Minibinder changes against a WHG domain-containing protein from Extibacter muris

Target sequence: MIFGWKQMDRTMTDAAVCVSGYEALEAICRAFYQYATENPGVFNAMLWYNKFQSEETQNATEGMFSMIYRVFSTLNISKENSDHLIRTYRGFLEGFALLVNNHAFGNPISIEESFEISLQVIIAGTKALEGKK

Starting binder, 86 residues: SSPADELKLMLKFFVRQSPALRDFVKEEYGLDEEEFAKKLETMSEKEADKVLAKLIREIVKEVEKGSPDSSIRQIAALLFVLFLFA

The two are predicted to dock like this:
Amino acid sequence: MIFGWKQMDRTMTDAAVCVSGYEALEAICRAFYQYATENPGVFNAMLWYNKFQSEETQNATEGMFSMIYRVFSTLNISKENSDHLIRTYRGFLEGFALLVNNHAFGNPISIEESFEISLQVIIAGTKALEGKK
Amino acid sequence: SSPADELKLMLKFFVRQSPALRDFVKEEYGLDEEEFAKKLETMSEKEADKVLAKLIREIVKEVEKGSPDSSIRQIAALLFVLFLFA
Repeated sequence: MIFGWKQMDRTMTDAAVCVSGYEALEAICRAFYQYATENPGVFNAMLWYNKFQSEETQNATEGMFSMIYRVFSTLNISKENSDHLIRTYRGFLEGFALLVNNHAFGNPISIEESFEISLQVIIAGTKALEGKK
Repeated sequence: SSPADELKLMLKFFVRQSPALRDFVKEEYGLDEEEFAKKLETMSEKEADKVLAKLIREIVKEVEKGSPDSSIRQIAALLFVLFLFA
């Protein structure tokens, strides 16, 4: 079975399911981690280009903004808290991938397990904000 | 390397990885992957940025319709985190 955007998008279009919203969020995070660590050159290029985006490229991303806010809206998370959580997820994902790509983790424990544990911590924190203003 | 070189690297990579984006480039510009890569070498940064904007719009369309191209999901996830989660 294929996980990811196709299943998430169809689920959100046809019916609202809170569990599918967290599945979508986790799929996005895992897809980012895998892609960024498997493609460090492209990841690095995007980090630098992101700081110099044109107005044209920013306008093109409007559809992506609406998709991510739809995911958070299915989780019963306020708009204000969604904005803060986006910074949390970005900081974790970019920082973790950057540290992996620069071989900064010297402790011989599984890096992949640490990523998964950290993701579950952040997801649990997201769930704790459900229904709050 | 320069911001223009980084942008062109990204565009070449996205088109190489994704059948859906290769189809889009062929339809939009009449270019296959190799022709597109060669065309990029002569583009200004502003021209290449317009290509990026068009690819982003196509990626959004493919995600919304549930594209079977798994590379689209991976590229979209990367763009979400780096471009949209600002």

The site is mostly helical and largely hydrophobic. Binder helix 5 and the short tail after it lie against target F32, Y35, M46, M64 and R90. Binder helix 1 meets target V42, A45, M46 and Y49, while helix 4 runs past target E56, A60 and T61.

Structures and changes in binding all come from computational prediction, with nothing measured in the lab. Each mutant is made from, and compared with, the incumbent, the best design so far.

1. With L78M, the binder's predicted hold on the target tightens. In helix 5, leucine sits among target F32, Y35, A36 and M46. Methionine keeps all four and adds target F43, and binder A77 picks up target I28. The longer, unbranched side chain probably reaches further into this aromatic pocket. L78M is carried forward.

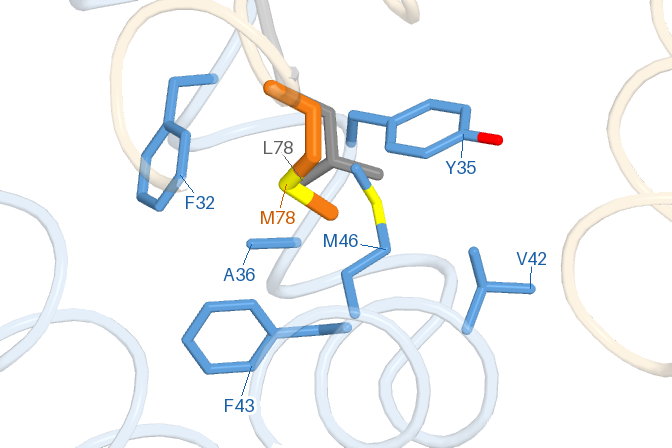
L78M beside target F32, Y35, F43 and M46, with the old side chain gray, the new one orange and target residues blue. Here and below, any dashes link polar atoms that lie close in one sampled model; the text counts only contacts that most of the models share.

2. For L7Y, predicted binding to the target is lower. Leucine and tyrosine both rest against target Y49 from helix 1, so the ring brings no new partner, and binder A77 loses target F32. The extra bulk may shift how the binder sits. L7 stays.

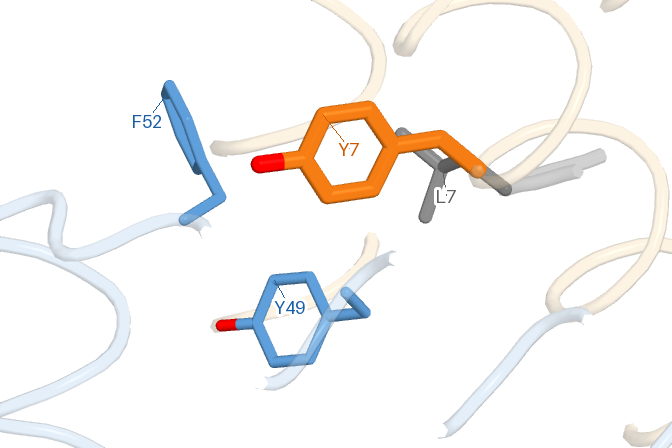
L7Y with target Y49 and F52.

3. Incorporating E6R and A77D is expected to reduce affinity sharply. The mutant cannot be placed reliably, so its contacts are unknown. In the incumbent, E6 in helix 1 touches target A45, and A77 in helix 5 faces target I28, A31 and F32. Burying a carboxylate in that nonpolar patch is a plausible cost, but the charge reversal at binder position 6 could also contribute. Neither change is kept.

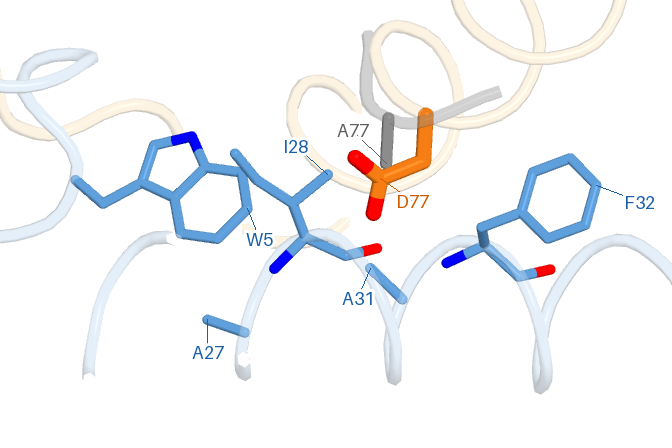
A77D laid onto the earlier design's pose, near target I28, A31 and F32.

4. The mutant with L7W and A77R is judged a far worse binder than the incumbent in the prediction. Again, no dependable pose emerges. Tryptophan replaces the leucine beside target Y49, and arginine puts a long, charged side chain where a methyl group meets target I28, A31 and F32. Crowding at either spot could be responsible, and both changes are dropped.

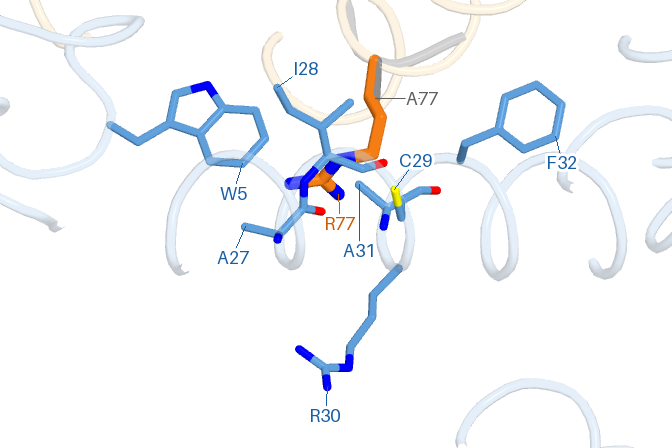
A77R laid onto the earlier design's pose, near target I28, A31 and F32.

5. It would seem that F14A leaves predicted affinity lower. The phenylalanine in helix 1 covers target M46, whereas alanine makes no lasting contact. Binder F13 also loses target Y35, and binder V63 loses target M67. New hydrogen bonds from binder Q17 to target Y35 and N39 apparently cannot replace the lost hydrophobic cover. F14 stays.

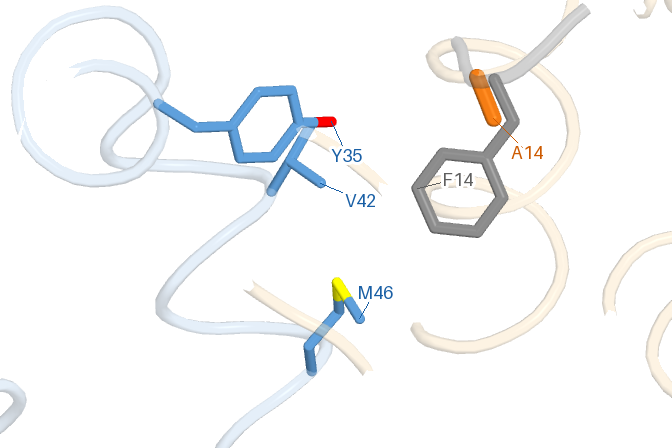
F14A with target Y35, V42 and M46.

6. In the model, E64M makes the binder inferior to the incumbent. The glutamate in helix 4 only grazes target F3, G4 and M67, while methionine settles against M67. That added contact does not explain the decline, though a charged residue may simply suit this edge of the interface better. E64 stays.

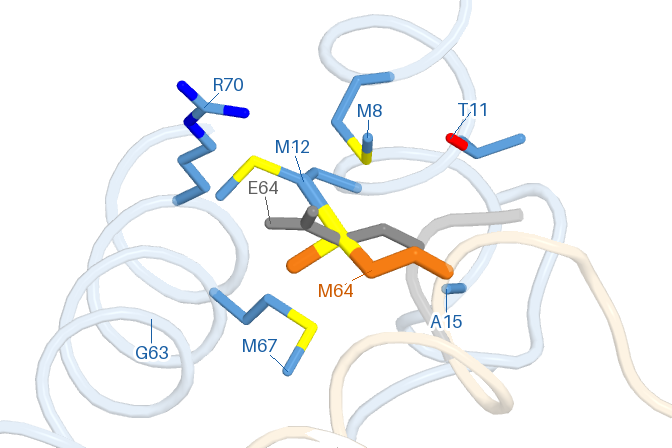
E64M with target G63, M67 and R70.

7. With F13I and A86H, the modelled hold on the target tightens. In helix 1, F13 spans target Y35, N39 and V42, whereas isoleucine touches only V42. Binder Q17 now lies against target Y35 and hydrogen-bonds to it, and binder F14 gains target V42. At the C-terminus, A86 merely brushes target N50 and R90, while H86 forms a backbone hydrogen bond with target R87. This mutant alone cannot divide the credit. Both changes are carried forward.

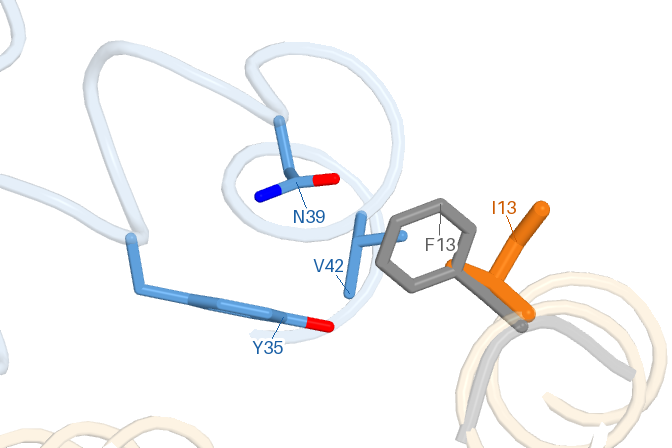
F13I with target Y35, N39 and V42.

8. For I13F, computed binding is much lower. Phenylalanine regains target Y35 and N39 alongside V42, but binder Q17 loses both its hydrogen bond and its packing with target Y35. Because H86 is still present, this isolates position 13 and suggests that isoleucine drives the previous gain, perhaps by leaving room for its neighbors. I13 stays.

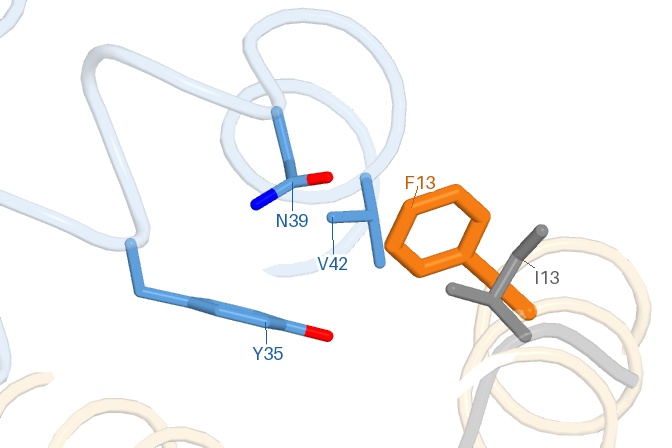
I13F with target Y35, N39 and V42.

9. Incorporating L52N and F85L is predicted to cut affinity greatly. In helix 4, L52 trades nonpolar contact with target Y49 for asparagine hydrogen bonds to target Y49 and T57. In the tail, F85 lies among target I68, I86, Y89 and R90, with a backbone hydrogen bond to R90. Leucine reaches only target R87 and R90 and lacks that bond. Binder M10 also loses target A45 and Y49. Despite a few gains elsewhere, either loss of hydrophobic packing could account for the result. Neither change is kept.

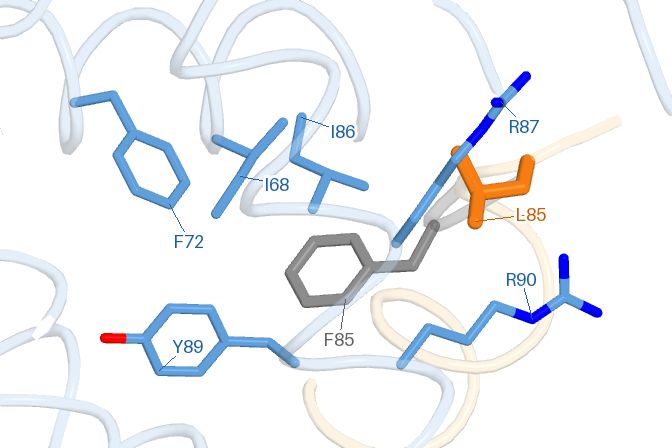
F85L with target I68, I86, R87, Y89 and R90.

10. Against the incumbent, the L79I mutant's predicted binding is far better. Leucine in helix 5 touches target M46 and M64, and isoleucine touches only M64. The contacts do not explain so large a gain, although branching closer to the backbone might fit the space more comfortably. L79I is carried forward.

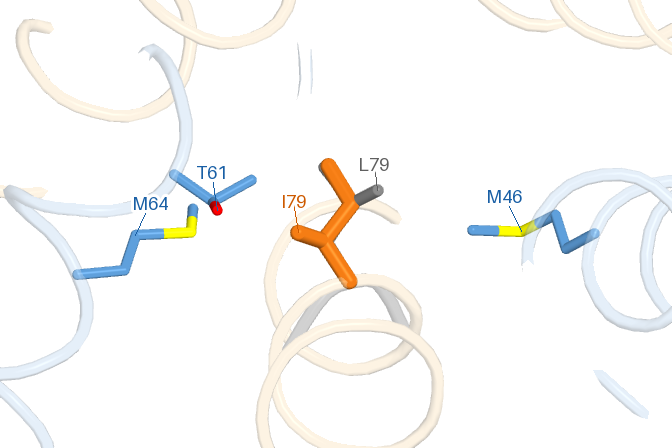
L79I with target M46, T61 and M64.

11. I13F, now on the I79 background, would seem to leave predicted affinity much lower. Here phenylalanine touches only target V42, just as isoleucine does, and binder F14 loses V42. Binder Q17 loses nothing this time, so displacing it cannot be the whole story. In both reversions, the ring appears to cost a neighbor its contact. I13 stays.

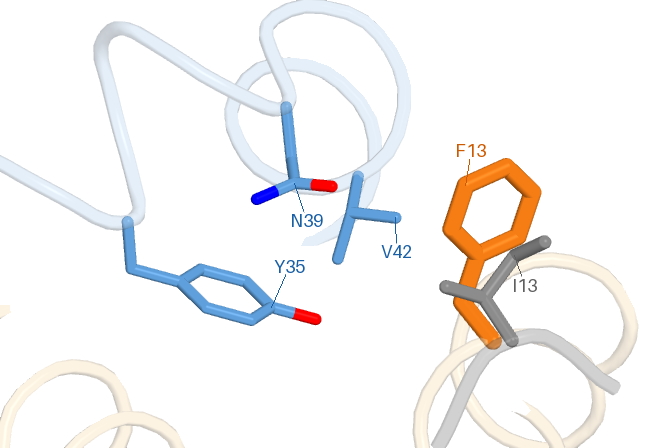
I13F with target Y35, N39 and V42.

12. As modelled, L52K and R57F together make the binder far inferior to the incumbent. Both are in helix 4. Lysine keeps leucine's contact with target Y49 and adds T57, while phenylalanine keeps arginine's contact with target A60 and adds N59. Despite these and other gains, binder M10, A77 and F80 lose target Y49, I28 and M67, respectively. Both mutants with a polar residue at binder position 52 fare badly, which hints at a nonpolar preference, but each carries a second change. L52 and R57 stay.

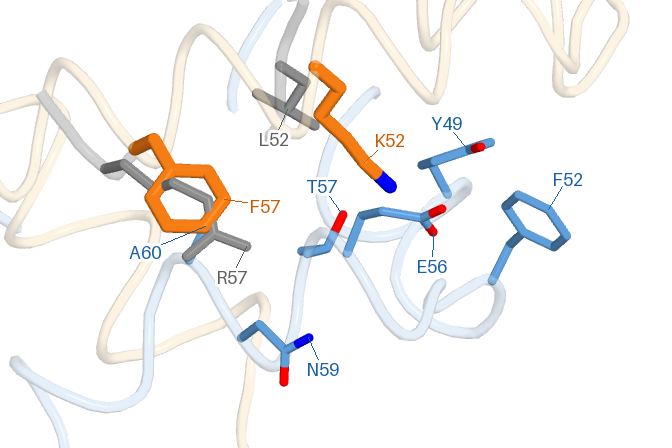
L52K and R57F with target Y49, T57, N59 and A60.

13. With P3M and I56L, the predicted hold loosens. In helix 1, proline touches target F52, and methionine adds target Y49. In helix 4, leucine keeps isoleucine's contact with target T61 but exchanges A60 for T57. Losing proline's rigidity or isoleucine's fit could matter, but the contacts single out neither. Both changes are dropped.

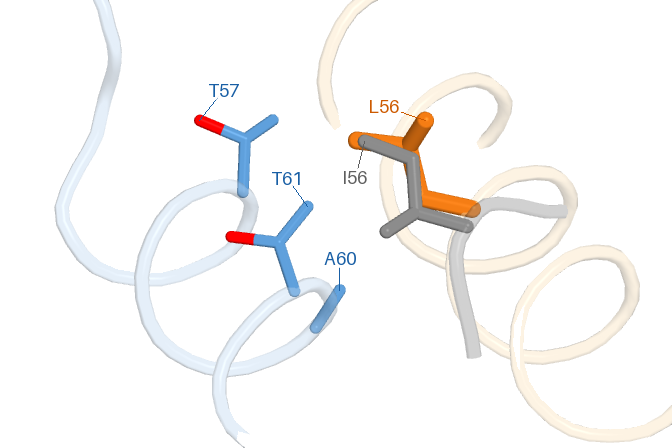
I56L with target T57, A60 and T61.

14. For A77Q, modelled binding is much lower. Alanine nestles against target I28, A31 and F32, whereas glutamine only skims A31. Binder M78 loses target A36, among other shifts. This single change suggests that the spot has little room for a larger, polar side chain, which also fits the aspartate and arginine mutants. A77 stays.

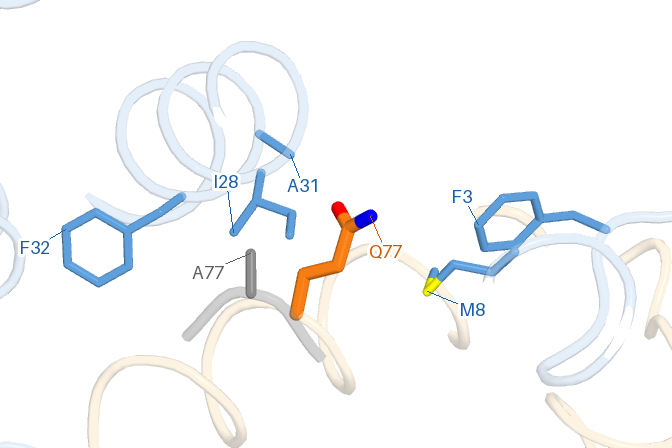
A77Q with target I28, A31 and F32.

15. Incorporating G66Y is expected to reduce affinity substantially. Neither residue makes a persistent target contact from this binder loop. Binder F85 loses target Y89, while binder I79 and F83 gain target M46 and T61. The cause may be indirect: glycine allows backbone angles that tyrosine disfavors, and the loop may need them to position helix 5. G66 stays.

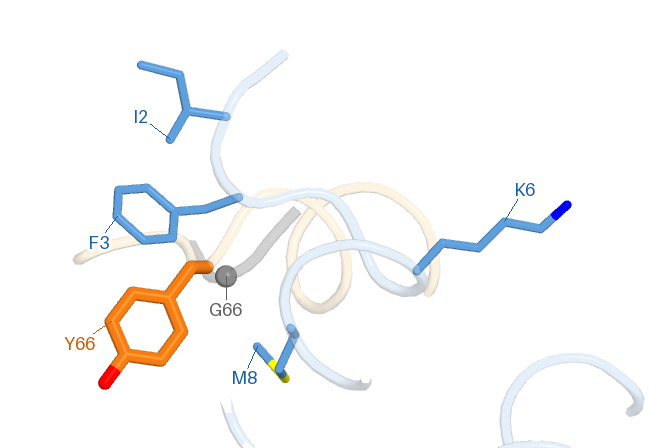
G66Y with target I2, F3, K6 and M8.

16. The mutant with Q74G and F80L is predicted to bind better than the incumbent. Both changes are in helix 5. Q74 leans on target Y35, while glycine has only marginal contact with target A31 and Y35. F80 meets target M64, M67 and I68, while leucine meets I28 and M64. Binder R73 gains target F3, and binder A77 gives up target I28. Smaller side chains may let the helix settle more favorably, though neither change is tested alone. Both are carried forward.

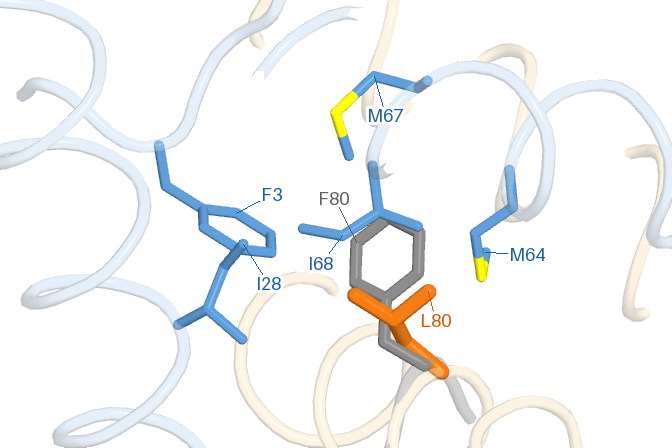
F80L with target I28, M64, M67 and I68.

The best design overall is mutant 16, which carries F13I, Q74G, L78M, L79I, F80L and A86H. It is predicted to bind far better than the starting binder, with a confidently modelled interface.

Final sequence: SSPADELKLMLKIFVRQSPALRDFVKEEYGLDEEEFAKKLETMSEKEADKVLAKLIREIVKEVEKGSPDSSIRGIAAMILVLFLFH

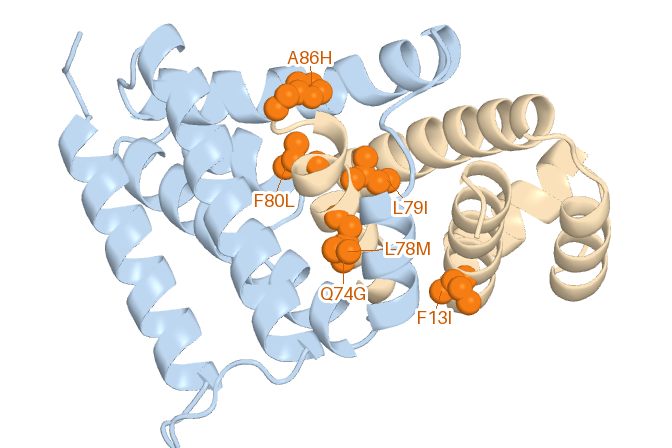
The final complex, with the target pale blue, the binder pale orange and side chains that differ from the start as orange spheres.

The predictions favor a well-fitted hydrophobic face on binder helix 5. It has a small alanine at 77 against target A31 and F32, methionine at 78 reaching target F43, and isoleucine at 79 against target M64. Glycine at 74 and leucine at 80 are favored as a pair. Binder V81, L82, F83 and L84 complete this face, though none is varied here.

On binder helix 1, the predictions favor leucine over tyrosine at 7, isoleucine over phenylalanine at 13 beside target V42, and phenylalanine over alanine at 14 covering target M46. Binder Q17 supplies hydrogen bonds to target Y35 and N39. Glutamate at 64 and glycine at 66 are worth keeping, as are, on weaker evidence, leucine at 52 against target Y49 and phenylalanine at 85 near target I86 and R90.

The main things the predictions argue against are a larger polar or charged residue at binder position 77, phenylalanine at 13 and tyrosine in the loop at 66. Extra contacts alone are a poor guide, since the largest single predicted gain comes from a side chain that touches less of the target.